# Nanobody mutations at the interface with a DUF2541 family protein

The target was a bacterial protein of the DUF2541 family. Its binding site lay across β-strands and adjoining loops that mixed aromatic, aliphatic and charged side chains.

Target sequence: MRAILAALVLLTLPTADWELLGTRRVSFTLDHDAIIVGAHEGGFTAIKIEVAGGNLEMYNIKVTFGNGQSFSPETRIEFRQGSWSRTIDLPGPVRIVRRVDFWYRSRLRPVRGAATVRLFGRK

Starting nanobody sequence: QVQLVESGGGLVQAGGSLRLSCAASGYTSSIYKVGWFRQAPGKEREGVAAMFSEPGLTLYADSVKGRFTISRDKGKNTVYLQMDSLKPEDTATYYCAASLSKSSDEPWDQWGQGTQVTVSS

Folding the sequences together gives this model.
Amino acid sequence: MRAILAALVLLTLPTADWELLGTRRVSFTLDHDAIIVGAHEGGFTAIKIEVAGGNLEMYNIKVTFGNGQSFSPETRIEFRQGSWSRTIDLPGPVRIVRRVDFWYRSRLRPVRGAATVRLFGRK
Amino acid sequence: QVQLVESGGGLVQAGGSLRLSCAASGYTSSIYKVGWFRQAPGKEREGVAAMFSEPGLTLYADSVKGRFTISRDKGKNTVYLQMDSLKPEDTATYYCAASLSKSSDEPWDQWGQGTQVTVSS
């Protein structure tokens, strides 16, 4: 039943979709990290970020486009485990995303291990 | 390529203050990030405060925010950690750290020897 429903959802979804662009495990301290986006088909109009496996606060995010220009949303984003950012619209109509840098602070340990940051793009 | 030496640790009563200094030498003009870390016996090393030259960002751990202040005197190649309203749980070895690389893949790769801070109740 779930496989049939998943197949039906895939067949009926609109063309605008959230595509996983990359994943990064991050340290549980204060640091800077990046997700390097491999070659993907076409560009994107928006991104959003999921954090799993730990609590994280992002103080700054920098998106670097294929043409070398960059964009930093004016946002400070706090993530609890399993939470998502708001949708972050990219300037312009369609953008090749080359990398996303983020500066972050993790909440400590009793949540041991590393948080995982996942970057998604929407065409 | 960069040497870091901490000083200013010691014994202090709860509620007191200390100022840690981290003297940097070598290729200091290329330092991208500087920070303070601490490790108490039997615990993992944790980040306390950091400064990043791009985009000029300062970050603090929740446990020290509002009590600790990181600063840098680039004329003296010195990084400071002003620690106010100290608590016994702040007792740890404090380490200065830096990196010369703007690359997101470069870890904190320059470390000092550490200085002990002990806060008595």

All structures and changes in binding were computed, not measured. Residues were numbered sequentially along each chain, without an antibody scheme. Each mutant was compared with the parent, meaning the best design up to that point.

## The contacts around target D31 and W103

Mutating Y to F at position 32 and K to L at position 33, both in CDR1, was predicted to destabilize the complex. In the parent, binder Y32 hydrogen-bonded to target W103, and binder K33 formed a salt bridge with target D31. The mutant lacked both the hydroxyl and the charge and could not be placed reliably; either loss may have been responsible.

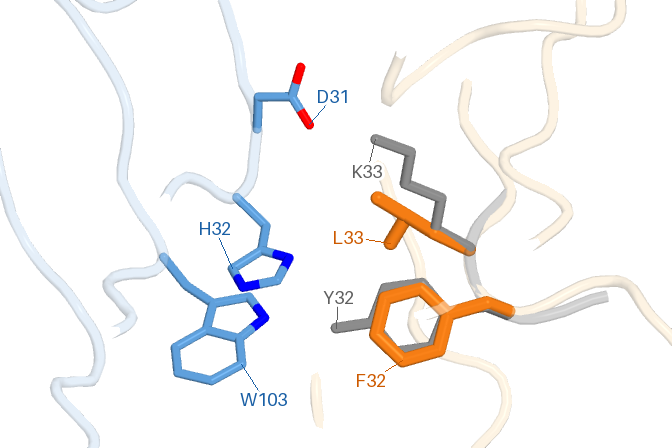
Y to F at position 32 and K to L at position 33, overlaid on the parent's pose, with old side chains gray, new ones orange, and target D31, H32 and W103 blue. In every panel, a dashed line is a polar contact in that particular model; the text counts only contacts that most of the models share.

In silico, F to Y at position 52 in CDR2 looked like a downgrade. Binder F52 had rested against target D31, H32 and W103. No dependable binding mode emerged for the mutant, perhaps because the added hydroxyl did not fit there.

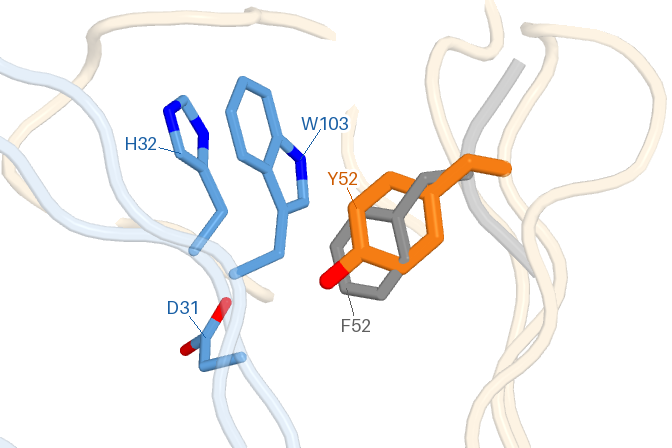
F to Y at position 52, overlaid on the parent's pose, with target D31, H32 and W103.

In this binder, W to F at position 108 in CDR3 reduced predicted binding. The tryptophan had lain against target D31, hydrogen-bonding to it and to the backbone of target L30. Phenylalanine has no side-chain donor, a plausible cause, although the mutant's placement was uncertain.

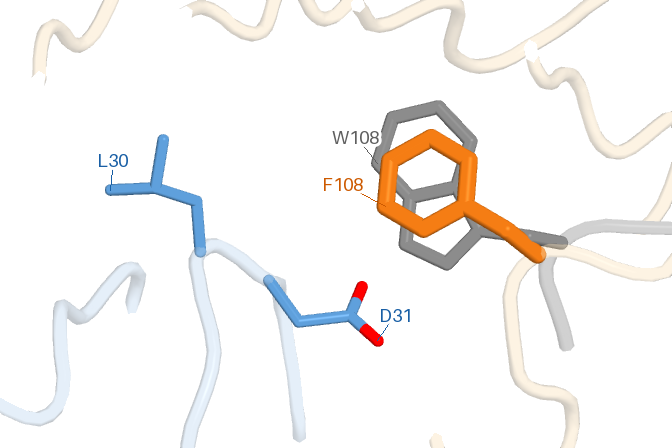
W to F at position 108, with target L30 and D31.

Changing A to P at position 50 in CDR2 destabilized the modelled complex. The alanine had only grazed target L30, and the mutant had no trustworthy orientation. Proline may have distorted the binder's backbone.

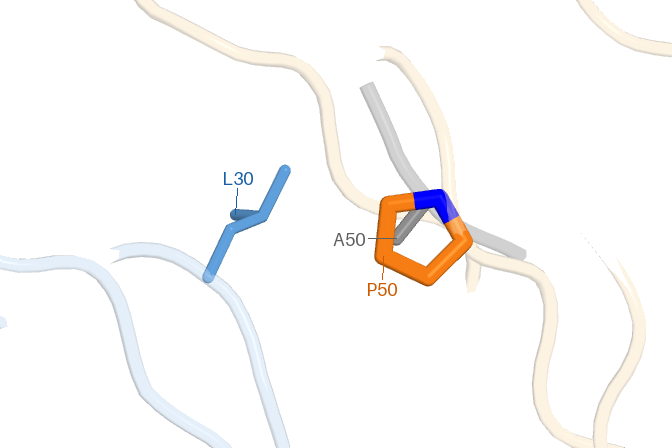
A to P at position 50, with target L30.

By computation, P to R at position 107 in CDR3 appeared to be an upgrade, and it was carried forward. Neither residue held a steady contact at this stage. Elsewhere, binder E54 gained a backbone hydrogen bond with target W103, while binder S104 lost its packing against target D33. These shifts did not clearly explain the gain; removing proline may have relaxed the loop.

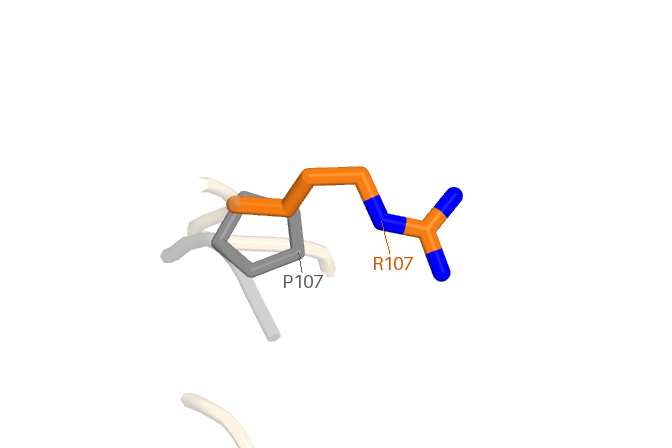
P to R at position 107, with no target residue near enough to draw.

In the new parent, F to Y at position 52 sharply reduced predicted binding. Phenylalanine had still sat against target D31, H32 and W103, and tyrosine again left the binding mode unresolved.

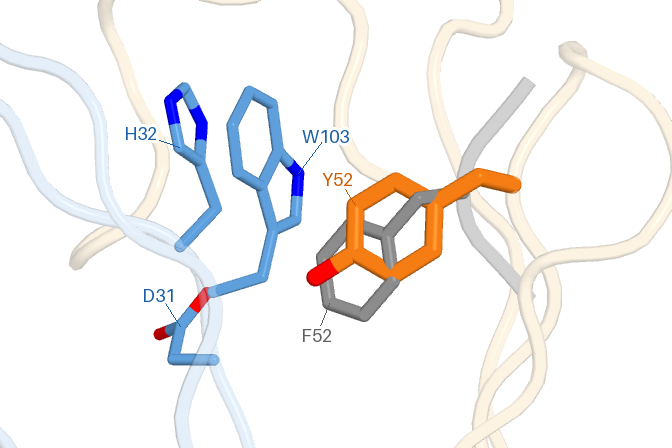
F to Y at position 52, overlaid on the newer parent's pose, with target D31, H32 and W103.

Mutating Y to T at position 32 left the predicted stability about unchanged, and the parent was kept. The tyrosine, by then hydrogen-bonded to target H32 and W103, gave way to a threonine with no lasting contact, and binder L59 lost its contact with target Y104. Those hydrogen bonds therefore seemed dispensable.

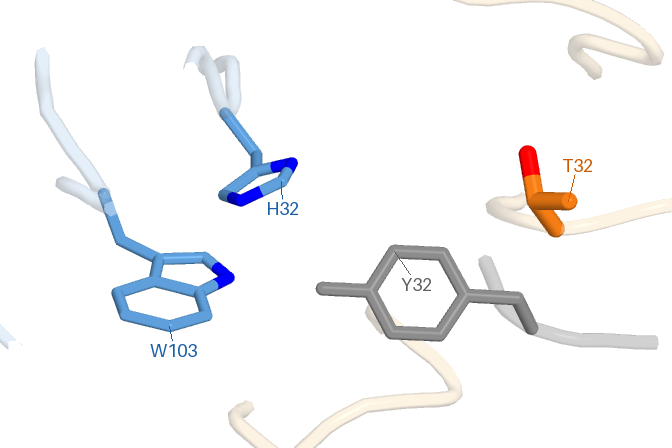
Y to T at position 32, with target H32 and W103.

## The loops over the target's strands

When modelled, S to T at position 104 in CDR3 looked like an improvement, and it was retained. The parent's serine had no persistent contact. Threonine hydrogen-bonded to target R24, including through a backbone contact, and nestled against target H32 and D33. Its extra methyl group probably added packing while preserving a useful hydroxyl.

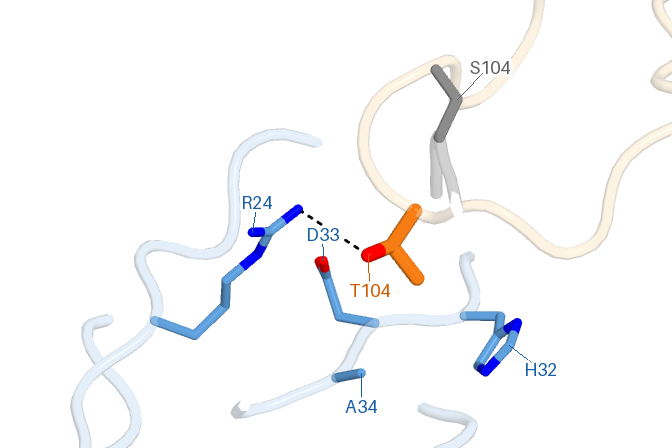
S to T at position 104, with target R24, H32, D33 and A34.

In this background, F to S at position 52 greatly weakened predicted binding. The ring that had covered target D31, H32 and W103 was gone, and no reliable complex emerged. Together with the tyrosine mutants, this suggested a need for nonpolar bulk without a hydroxyl.

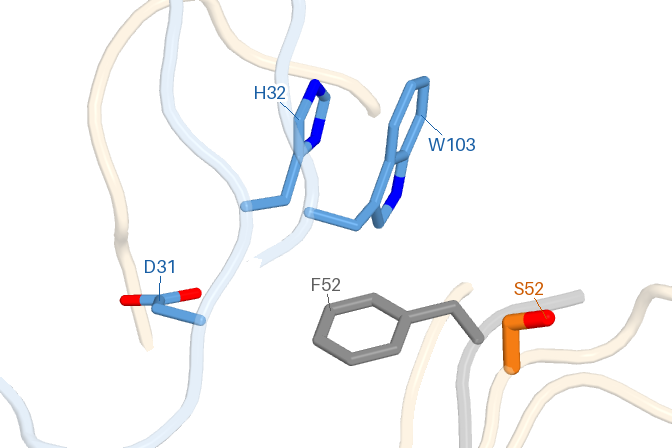
F to S at position 52, overlaid on the parent's pose, with target D31, H32 and W103.

Combining P to V at position 55 in CDR2 with K to R at position 102 in CDR3 stabilized the computed complex, and both were kept. Valine, like proline, touched target N60 and W103. Arginine formed a salt bridge with target D101, although it stayed near the like charge of target K62 and also approached target R99. Binder Y32 gained packing against target H32, and binder E54 traded its backbone hydrogen bond with target W103 for packing. The salt bridge may have helped, but neither mutation was tested alone.

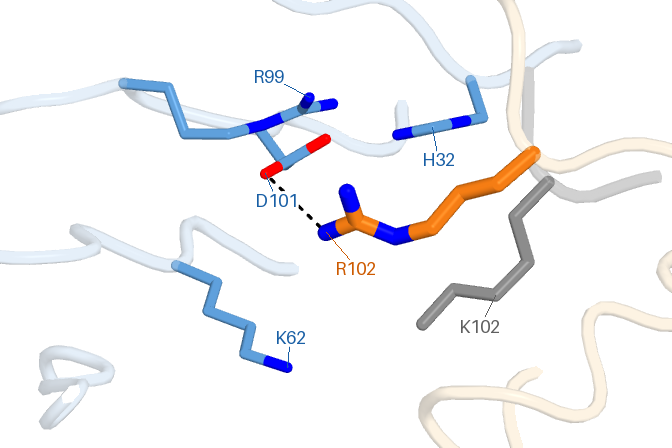
K to R at position 102, with target H32, K62, R99 and D101.

In silico, S to F at position 29 in CDR1 with E to R at position 106 in CDR3 looked like an upgrade, and this mutant became the parent. Neither position engaged the target steadily before or after, so the contacts did not explain the gain.

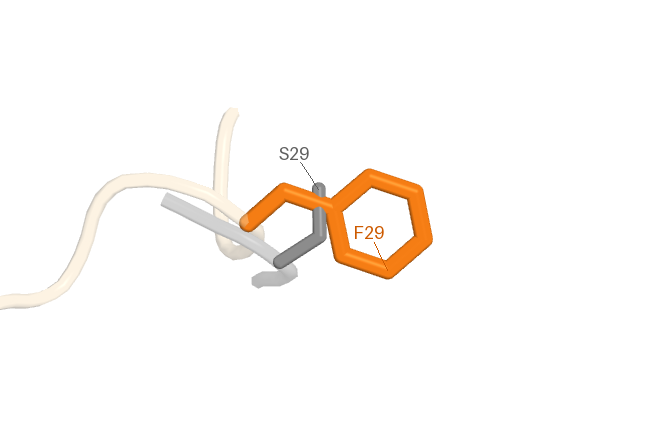
S to F at position 29, with no target residue near enough to draw.

In this binder, T to K at position 104 strongly reduced predicted binding. Lysine kept none of threonine's contacts with target R24, H32 and D33. Binder E54 also lost its packing against target W103, and binder K65 came near the like charge of target R76. A long cationic side chain was probably ill suited to a place beside target R24.

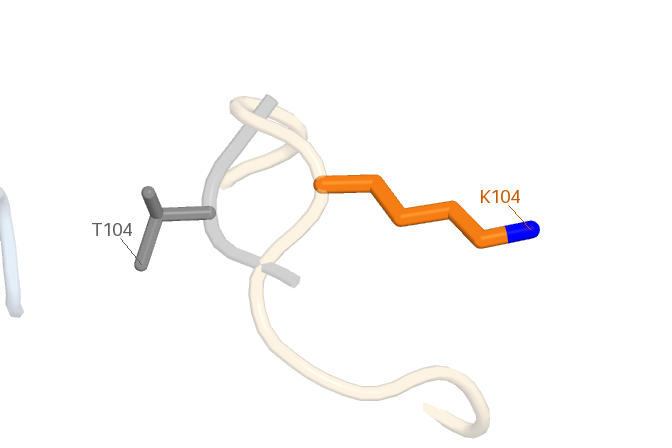
T to K at position 104, with the parent overlaid on the mutant's pose and no target residue near enough to draw.

## The surface spanning target L30, H32 and Y59

Pairing L to I at position 59 in CDR2 with S to D at position 103 in CDR3 was predicted to stabilize the complex, and both were carried forward. Isoleucine kept leucine's contacts with target L30, Y59 and Y104 and added target W103 and R105. Binder position 103 made no steady contact in either form. Binder F52 reached target L30, binder V55 left target N60, binder E54 approached the like charge of target D101, and binder K65 exchanged target R105 for R76 as a neighbour. The β-branched isoleucine may have fitted better, though its effect was not isolated.

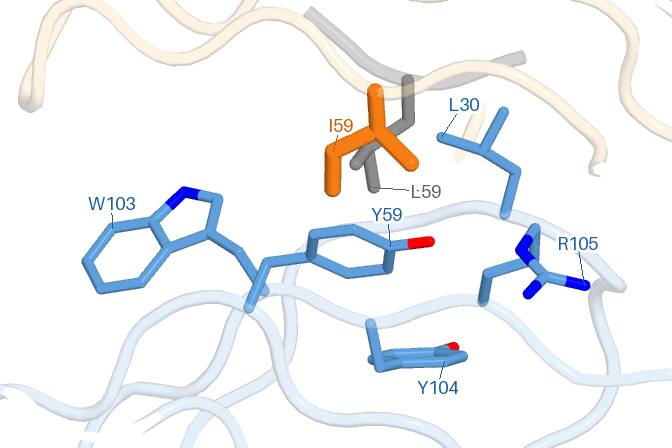
L to I at position 59, with target L30, Y59, W103, Y104 and R105.

When modelled, Y to L at position 32 with K to H at position 33 looked like a large downgrade. Leucine lost tyrosine's hydrogen bond and packing with target H32. Histidine hydrogen-bonded to target H32, but the salt bridge to target D31 disappeared. Among other shifts, binder R107 lost a hydrogen bond to the backbone of target R25, and binder D62 gained a salt bridge with target R107. Since threonine had been tolerated at binder position 32, losing the lysine was the likelier cause.

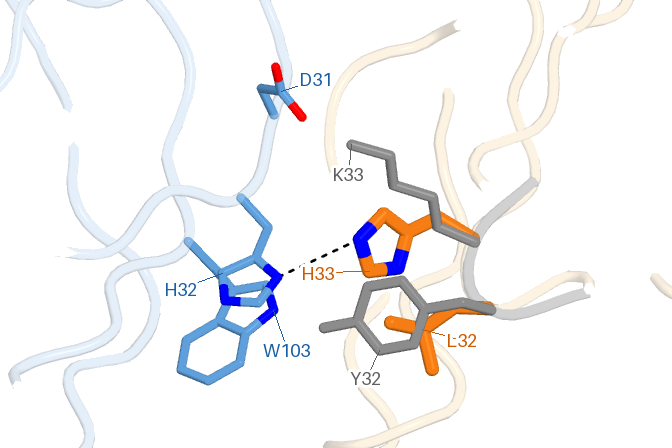
Y to L at position 32 and K to H at position 33, with target D31, H32 and W103.

In the same parent, L to Q at position 57 in CDR2 with W to L at position 108 greatly reduced predicted binding. Binder L57 had lain against target Y59 and W103, while binder W108 had touched target F28 and hydrogen-bonded to target L30 and D31. The mutant could not be positioned with confidence. Added polarity beside the aromatic rings, loss of the indole, or both could have accounted for the decline.

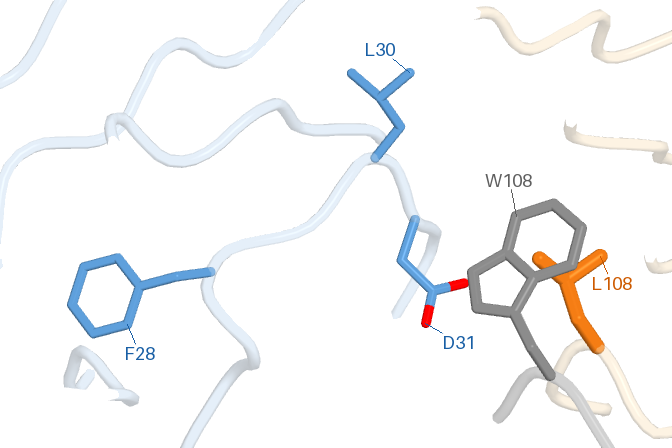
W to L at position 108, with target F28, L30 and D31.

## The interface as a whole

The best design was the parent that had acquired I59 and D103. Its modelled interface was well defined, and its predicted binding was far better than that of the starting nanobody.

Final sequence: QVQLVESGGGLVQAGGSLRLSCAASGYTFSIYKVGWFRQAPGKEREGVAAMFSEVGLTIYADSVKGRFTISRDKGKNTVYLQMDSLKPEDTATYYCAASLSRDTDRRWDQWGQGTQVTVSS

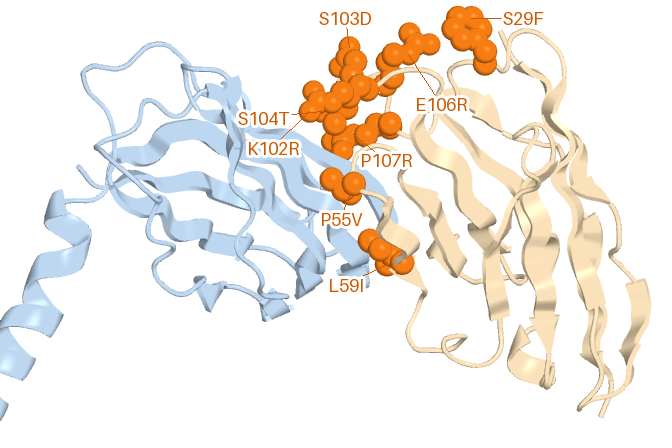
The final complex, with the target pale blue, the binder pale orange, and side chains that differ from the start as orange spheres.

The predictions favored a binder with nonpolar F52, L57 and I59 over the patch formed by target L30, Y59 and W103, and with cationic K33 and the W108 indole engaging target D31. Support for binder positions 33, 57 and 59 came only from paired mutations. In CDR3, they favored a compact, hydroxyl-bearing T104 beside target R24, and arginine over proline at position 107, which in the final model formed a salt bridge with target D33 and touched target F28. They disfavored tyrosine or serine at binder position 52, proline at 50, lysine at 104, and replacements that removed the charge at 33 or the hydrogen-bond donor at 108.